Walking through a minibinder for a Kribbella PKD domain protein

The target is a PKD domain-containing protein from the bacterium Kribbella, possibly one domain of the full chain. Target sequence: MLAETKSVVFPGLTVKVQPKDRTLVNFENNVYTDDSKVSSTTVTLLGFPVEVQATPISYTWRFGDGTPALTTSTPGKASPGKEIIHKYLKRGNVRLTVTTNYAARYNVAGTGWQYVPGTVPITGPATPLAIHEAIPVLVDPER
The binder is a 63-residue minibinder. Starting design: MKLGELLDPDGNVLMEAWKDDDGEIRLEYVDNEFFETLDPSNKELVAKDFRKKAEKHYEKLKR

Every structure and every gain, loss or tie described here is a computational estimate, not a laboratory measurement.

The site centers on a target strand running from I131 to V139. The binder's first strand lies alongside it, with backbone hydrogen bonds from L3, E5 and L7 to the target's V139, V137 and I135. Nearby, the target offers a greasy patch at L24 and F27, and charged residues at R22, E28, K82, R91 and D140. The binder's second helix covers F27 at one end and reaches P136, L138, V139 and P141 toward the other. In each round, substitutions are made on the template, meaning the best design so far; they carry forward only if the prediction improves.

Round one tries L6M/H57L. On the binder's first strand, L6 sits against the target's A134, I135 and P136. On the second helix, H57 covers L138 and V139, and its side chain hydrogen-bonds to the backbone of V139. Taken on its own, the L6M/H57L variant is predicted to bind much less tightly than the template, which stays unchanged. The model settles on no reliable placement, so there are no new contacts to read. One likely factor is that leucine at 57 cannot make histidine's side-chain hydrogen bond.

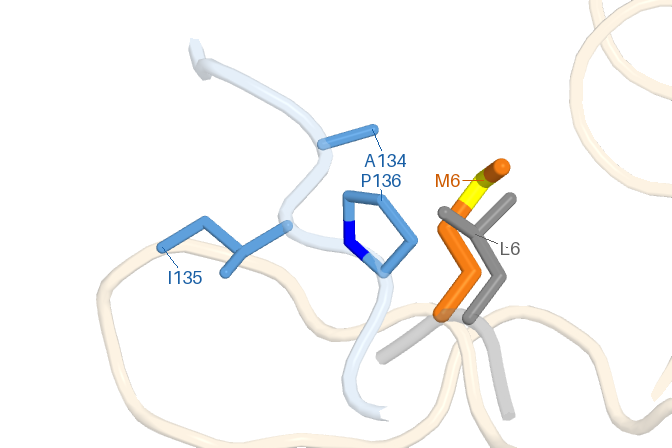
Close-up of L6M, with the old side chain in gray, the new one in orange and the target's A134, I135 and P136 in blue. Each close-up shows one of several predicted models, with close polar atoms joined by dashes; only those that persist from model to model count as bonds in the text.

Round two tries I25V/K53I. I25, on the third strand, has no steady contact with the target, while K53, on the second helix, rests on P136. The predicted binding of the I25V/K53I variant is stronger than that of the template, so both substitutions carry forward. I53 now covers L138 as well as P136, and V25 still touches nothing. Elsewhere, F34 reaches F27, N42 also meets E28, and D39 hydrogen-bonds to S79. A greasy side chain probably suits P136 and L138 better than a charged one.

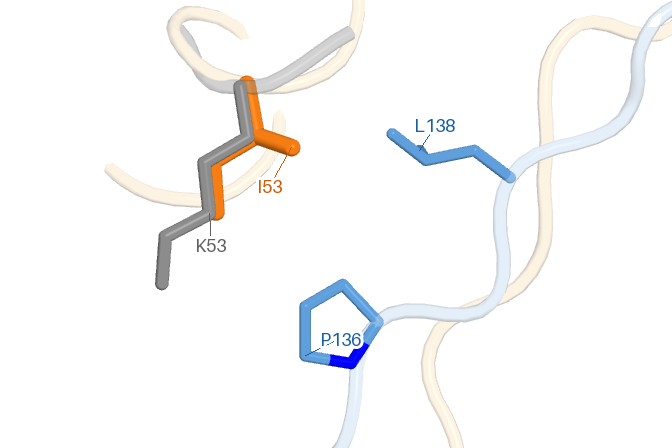
Close-up of K53I beside the target's P136 and L138.

Round three tries L7R/F34K/D39H. L7 pairs through its backbone with I135 and covers V137; F34, on the first helix, rests on F27; D39, in a loop, forms a salt bridge with K82 and a hydrogen bond with S79. Relative to the template, L7R/F34K/D39H makes the predicted interaction much weaker, and the template stands. No trustworthy pose emerges. Two of the changes put positive charge where greasy contacts were, which plausibly hurts, though the three cannot be separated.

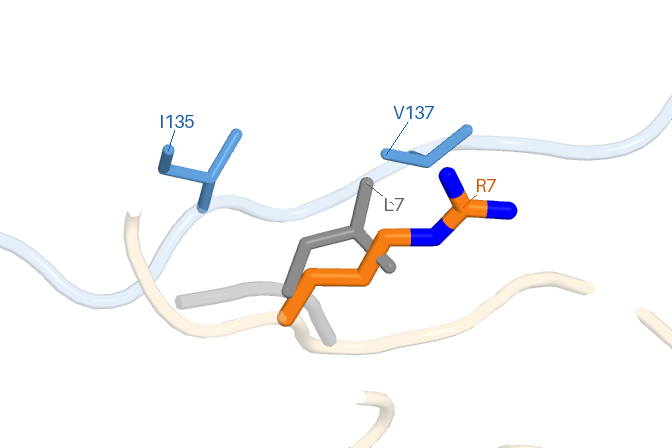
Close-up of L7R beside the target's I135 and V137.

Round four tries G4P/F50E/L61I. G4, on the first strand, only grazes V137, L138 and V139. On the second helix, F50 covers P136 and L61 covers D140 and P141. The way I see it, G4P/F50E/L61I is a large predicted loss for binding, and the template is kept. Again the model gives no dependable placement. Swapping a greasy aromatic for a negative charge against P136 is one plausible cause among three changes.

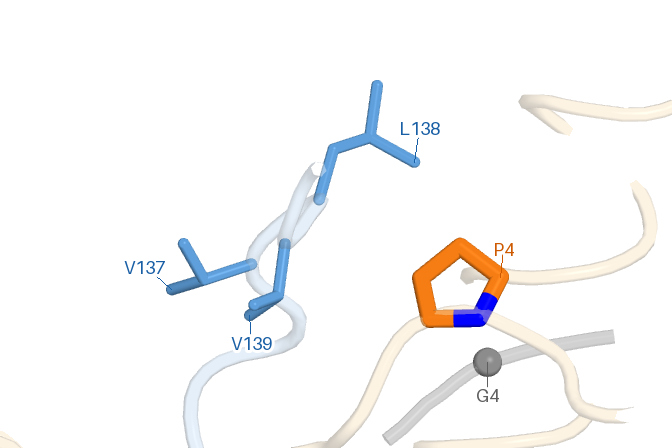
Close-up of G4P beside the target's V137, L138 and V139.

Round five tries D39E/N42S. D39 holds its salt bridge with K82 and its hydrogen bond with S79; N42, on the second helix, touches F27 and E28, and its side chain hydrogen-bonds to the backbone of E28. Within the binder, the D39E/N42S change sharply decreases the predicted affinity for the target, so neither substitution is kept. The pose is unreliable, and the contacts do not explain why such modest swaps cost so much: glutamate keeps the charge, and serine is still polar.

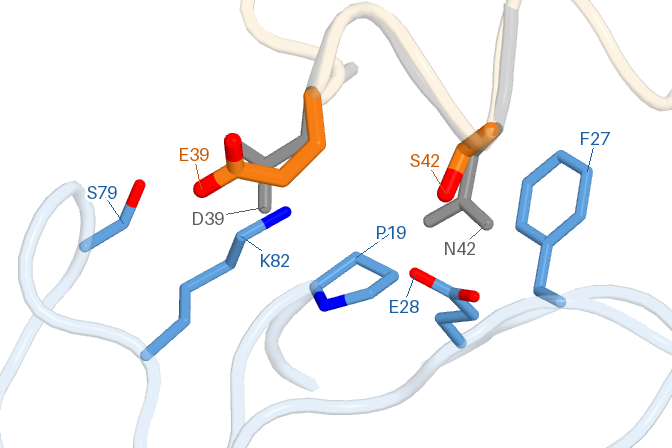
D39E and N42S, with the variant laid onto the earlier design's pose, near the target's P19, F27, E28, S79 and K82.

Round six tries L45F/V46L, neighbors on the second helix. L45 covers N26 and F27, while V46 only brushes F27. Affinity annotation (L45F/V46L): predicted improvement over the template, and both carry forward. F45 keeps the same two partners, and L46 now covers L24 and F27. D10 also gains a salt bridge with R22, while D39 loses its hydrogen bond to S79 and comes near the like-charged E28. Larger greasy side chains probably fill the patch around L24 and F27 better.

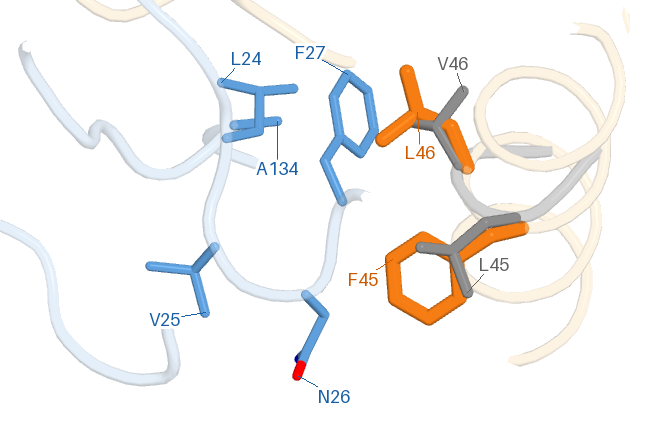
Close-up of L45F and V46L beside the target's L24, V25, N26, F27 and A134.

Round seven tries L6A/L61K. L6 still covers A134, I135 and P136, and L61 rests on P141. Taken on its own, the L6A/L61K variant is predicted to bind much less tightly than the template, which remains in place. A6 only grazes I135 and P136, whereas K61 keeps P141 and adds a salt bridge with D140. L46 also loses F27. The small alanine probably leaves the greasy strand poorly covered, and the new salt bridge does not make up the difference.

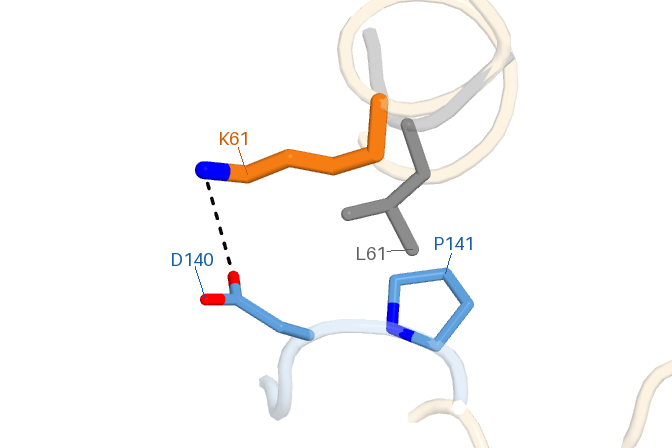
Close-up of L61K, with the old binder laid onto the new pose, beside the target's D140 and P141.

Round eight tries P9M/D22N, both in loops. P9 rests on H132; D22 has no steady contact. The predicted binding of the P9M/D22N variant is on par with that of the template, so neither is adopted. M9 covers R91, H132 and E133, and its backbone hydrogen-bonds to H132. D31 gains a salt bridge with R22, but D10 loses its own, and F45 lets go of N26 and F27. These gains and losses may roughly cancel.

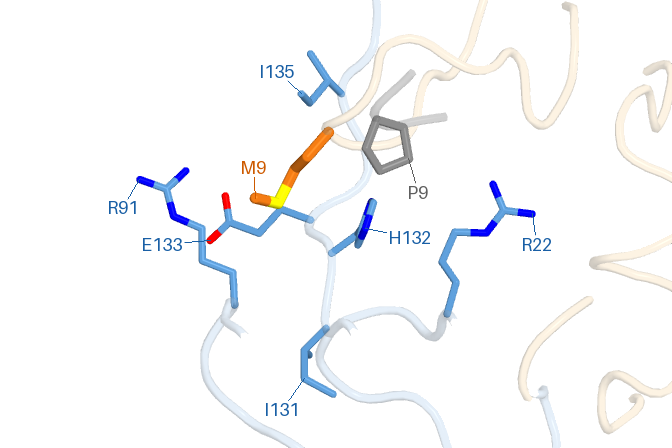
Close-up of P9M beside the target's R22, R91, I131, H132, E133 and I135.

Round nine tries E5K/N42D. E5 pairs through its backbone with V137; N42 touches F27 and E28 and hydrogen-bonds to the backbone of E28. Relative to the template, E5K/N42D makes the predicted interaction much weaker, and the template holds. K5 keeps its backbone bond, and D42 gains a salt bridge with K82 but drops E28. The whole pose shifts, and D10 loses R22. Negative charge at 42 probably sits badly near the negative E28, though E5K may share the blame.

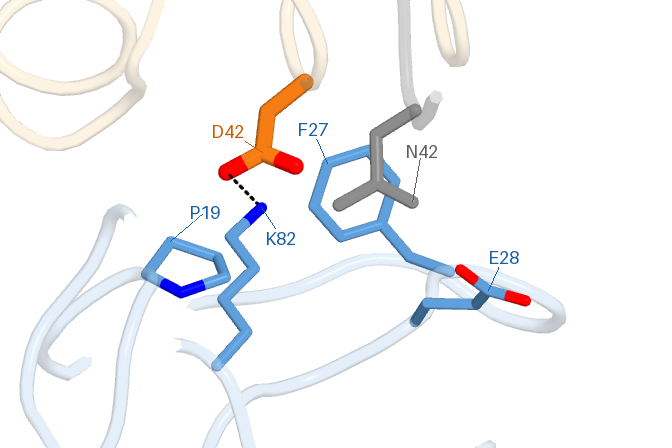
Close-up of N42D beside the target's P19, F27, E28 and K82.

Round ten tries D39Y/S41W/N42F. D39 forms its salt bridge with K82, S41 hydrogen-bonds to E28, and N42 does the same through E28's backbone. The way I see it, D39Y/S41W/N42F is a large predicted loss for binding, and nothing carries forward. Y39 rests on P19, W41 on F27, and F42 on P19, R22, T23, L24 and F27. The aromatics gain plenty of surface, but probably not enough to repay the lost polar bonds to K82 and E28.

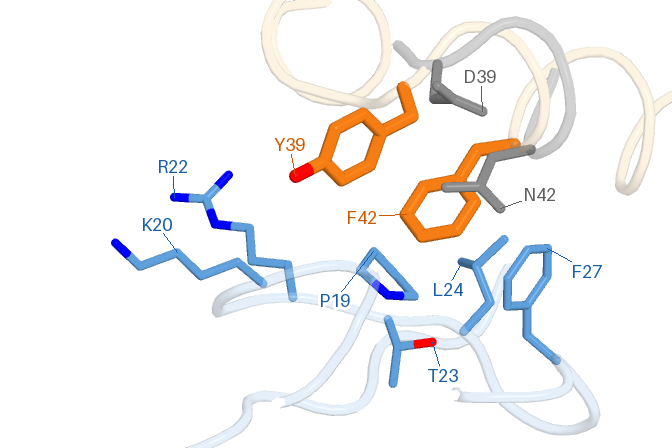
D39Y and N42F, with the old binder laid onto the new pose, near the target's P19, K20, R22, T23, L24 and F27.

Round eleven tries K2M/E5V/P9I. K2, on the first strand, covers V139; E5 pairs through its backbone with V137; P9 rests on H132. Within the binder, the K2M/E5V/P9I change does not noticeably alter the predicted affinity for the target, so the template is unchanged. All three new residues keep their predecessors' contacts, which fits the tie.

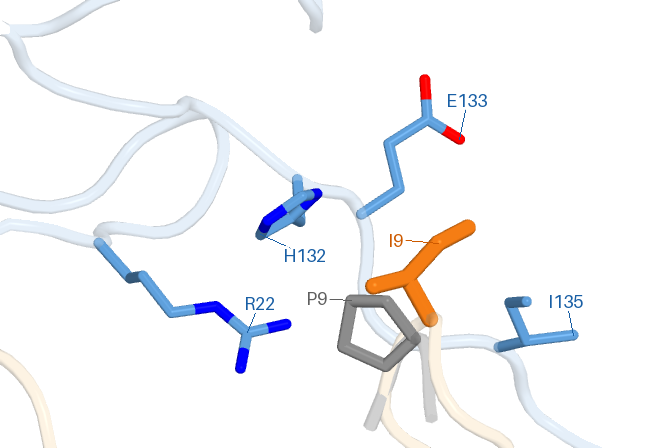
Close-up of P9I beside the target's R22, H132, E133 and I135.

Round twelve tries L7F/D8Q. L7 pairs through its backbone with I135 and covers V137; D8, in the loop that follows, forms a salt bridge with R22. Affinity annotation (L7F/D8Q): predicted decline from the template, which stays. F7 keeps the pairing and also covers I135, while Q8 manages only a hydrogen bond to R22. D10 loses its salt bridge with R22 too, and P9 leaves H132. Giving up negative charge near the positive R22 is a likely cost.

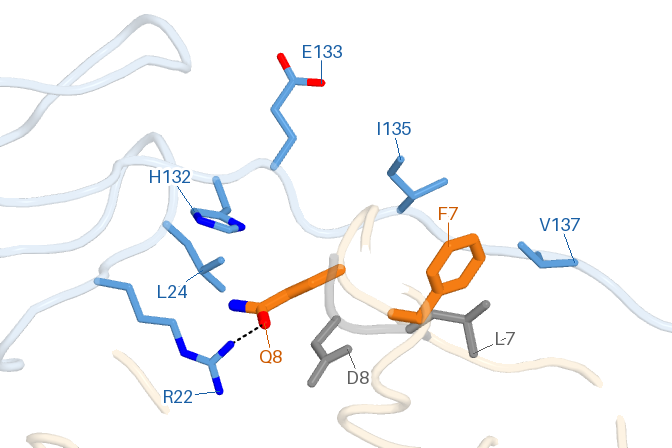
Close-up of L7F and D8Q beside the target's R22, L24, H132, E133, I135 and V137.

Round thirteen tries P9M/V13A/P40E. P9 rests on H132, while V13, in a loop, and P40, at the start of the second helix, have no steady contact. Taken on its own, the P9M/V13A/P40E variant is predicted to bind more tightly than the template, so all three carry forward. M9 covers R91, H132 and E133, with a backbone hydrogen bond to H132. D8 reaches H132, L14 reaches L24, and D31 takes over from D10 in bridging to R22; S41 loses E28. P9M only tied in round eight, so it cannot claim the gain, and A13 and E40 touch nothing that would explain it.

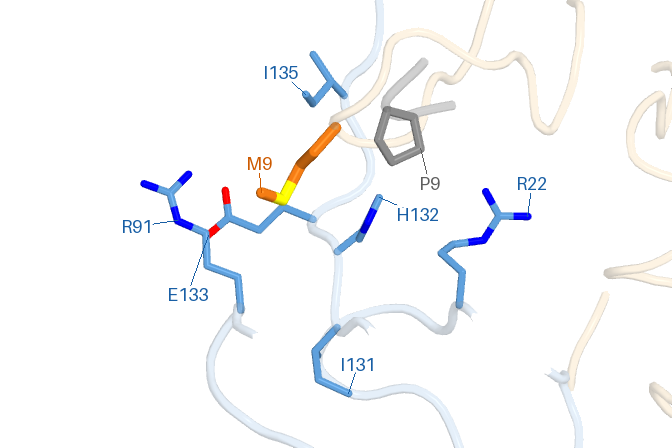
Close-up of P9M, here alongside V13A and P40E, beside the target's R22, R91, I131, H132, E133 and I135.

Round fourteen tries L3N/L14V. L3 pairs through its backbone with V139, and L14, on the second strand, covers L24. The predicted binding of the L3N/L14V variant is much weaker than that of the template, which stands. N3 keeps the pairing and touches P141, but V14 loses L24, M1 loses P141, and D8 loses both R22 and H132. The shorter valine probably cannot reach the greasy L24.

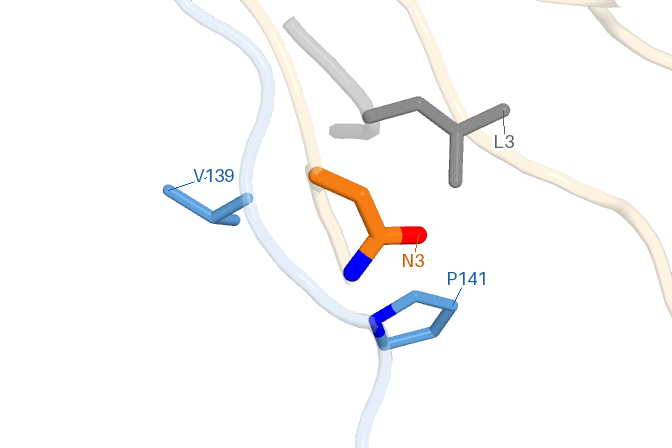
Close-up of L3N beside the target's V139 and P141.

Round fifteen tries L3K/M9F. L3 still pairs with V139, and M9 covers R91, H132 and E133 while its backbone bonds to H132. Relative to the template, L3K/M9F makes the predicted interaction much weaker, and neither is kept. K3 only grazes V139, and F9 trades its earlier contacts for a backbone pairing with E133. Losing the pairing at V139 probably matters, though F9 is not cleared.

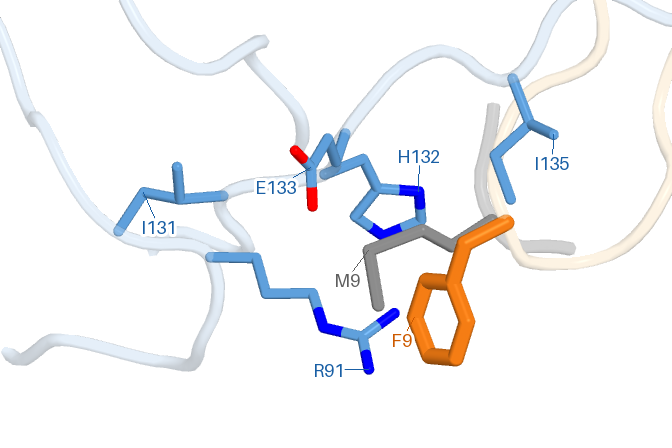
Close-up of M9F beside the target's R91, I131, H132, E133 and I135.

Round sixteen tries L6F/D10F. L6 covers A134, I135 and P136; D10 just grazes H132. The way I see it, L6F/D10F is a large predicted loss for binding, and the template survives. No reliable pose appears. The bulkier phenylalanine may not fit where leucine does, but the two changes are not separated.

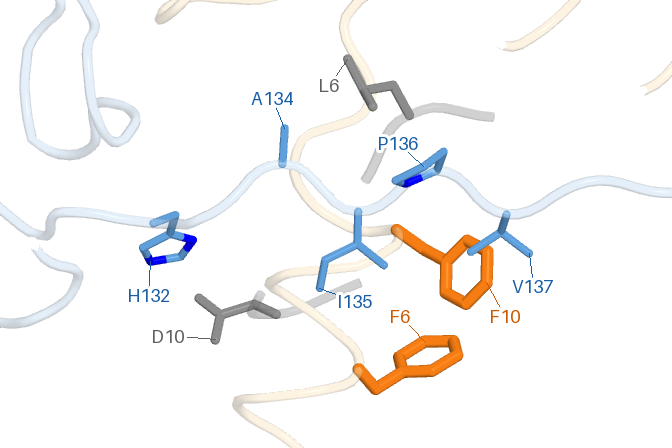
L6F and D10F, with the variant laid onto the earlier design's pose, near the target's H132, A134, I135, P136 and V137.

The overall best is therefore the round thirteen design, carrying I25V, K53I, L45F, V46L, P9M, V13A and P40E, and predicted to bind far better than the start. Final design: MKLGELLDMDGNALMEAWKDDDGEVRLEYVDNEFFETLDESNKEFLAKDFRKIAEKHYEKLKR

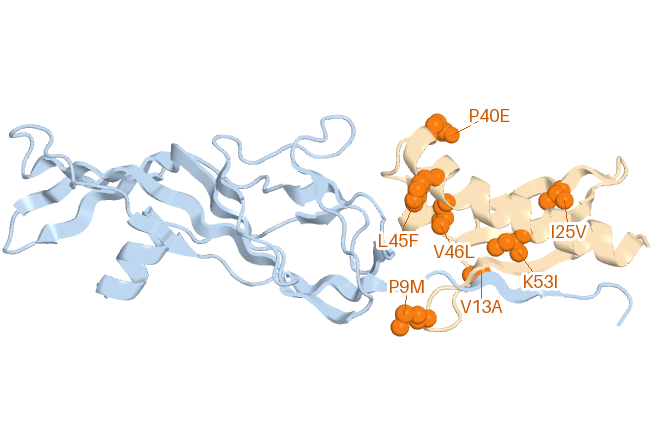
The whole final complex, target in pale blue and binder in pale orange, with the side chains that differ from the start shown as orange spheres.

What does this target want from a binder? First, the predictions favor a strand paired with I135, V137 and V139, with leucines at 3, 6 and 7. Methionine, alanine and phenylalanine at 6 all came with large losses, though always in company. Position 5 works through its backbone and tolerates valine; lysine there appeared only in a losing pair.

Second, they favor greasy side chains on the second helix: F45 and L46 over F27 and L24, F50 and I53 over P136, with I53 also reaching L138. H57 appears worth keeping for its bond to V139's backbone.

Third, they favor negative charge facing positive: D8 and D31 toward R22, D39 toward K82. Every replacement at 39 and at 42 fell in a losing group, so D39 and N42 look best left alone. At 9, methionine and isoleucine are both tolerated, while phenylalanine is doubtful. What to avoid, on these predictions, is charge against the greasy strand, shrinking L6, and trading the polar contacts at K82 and E28 for bulky aromatics.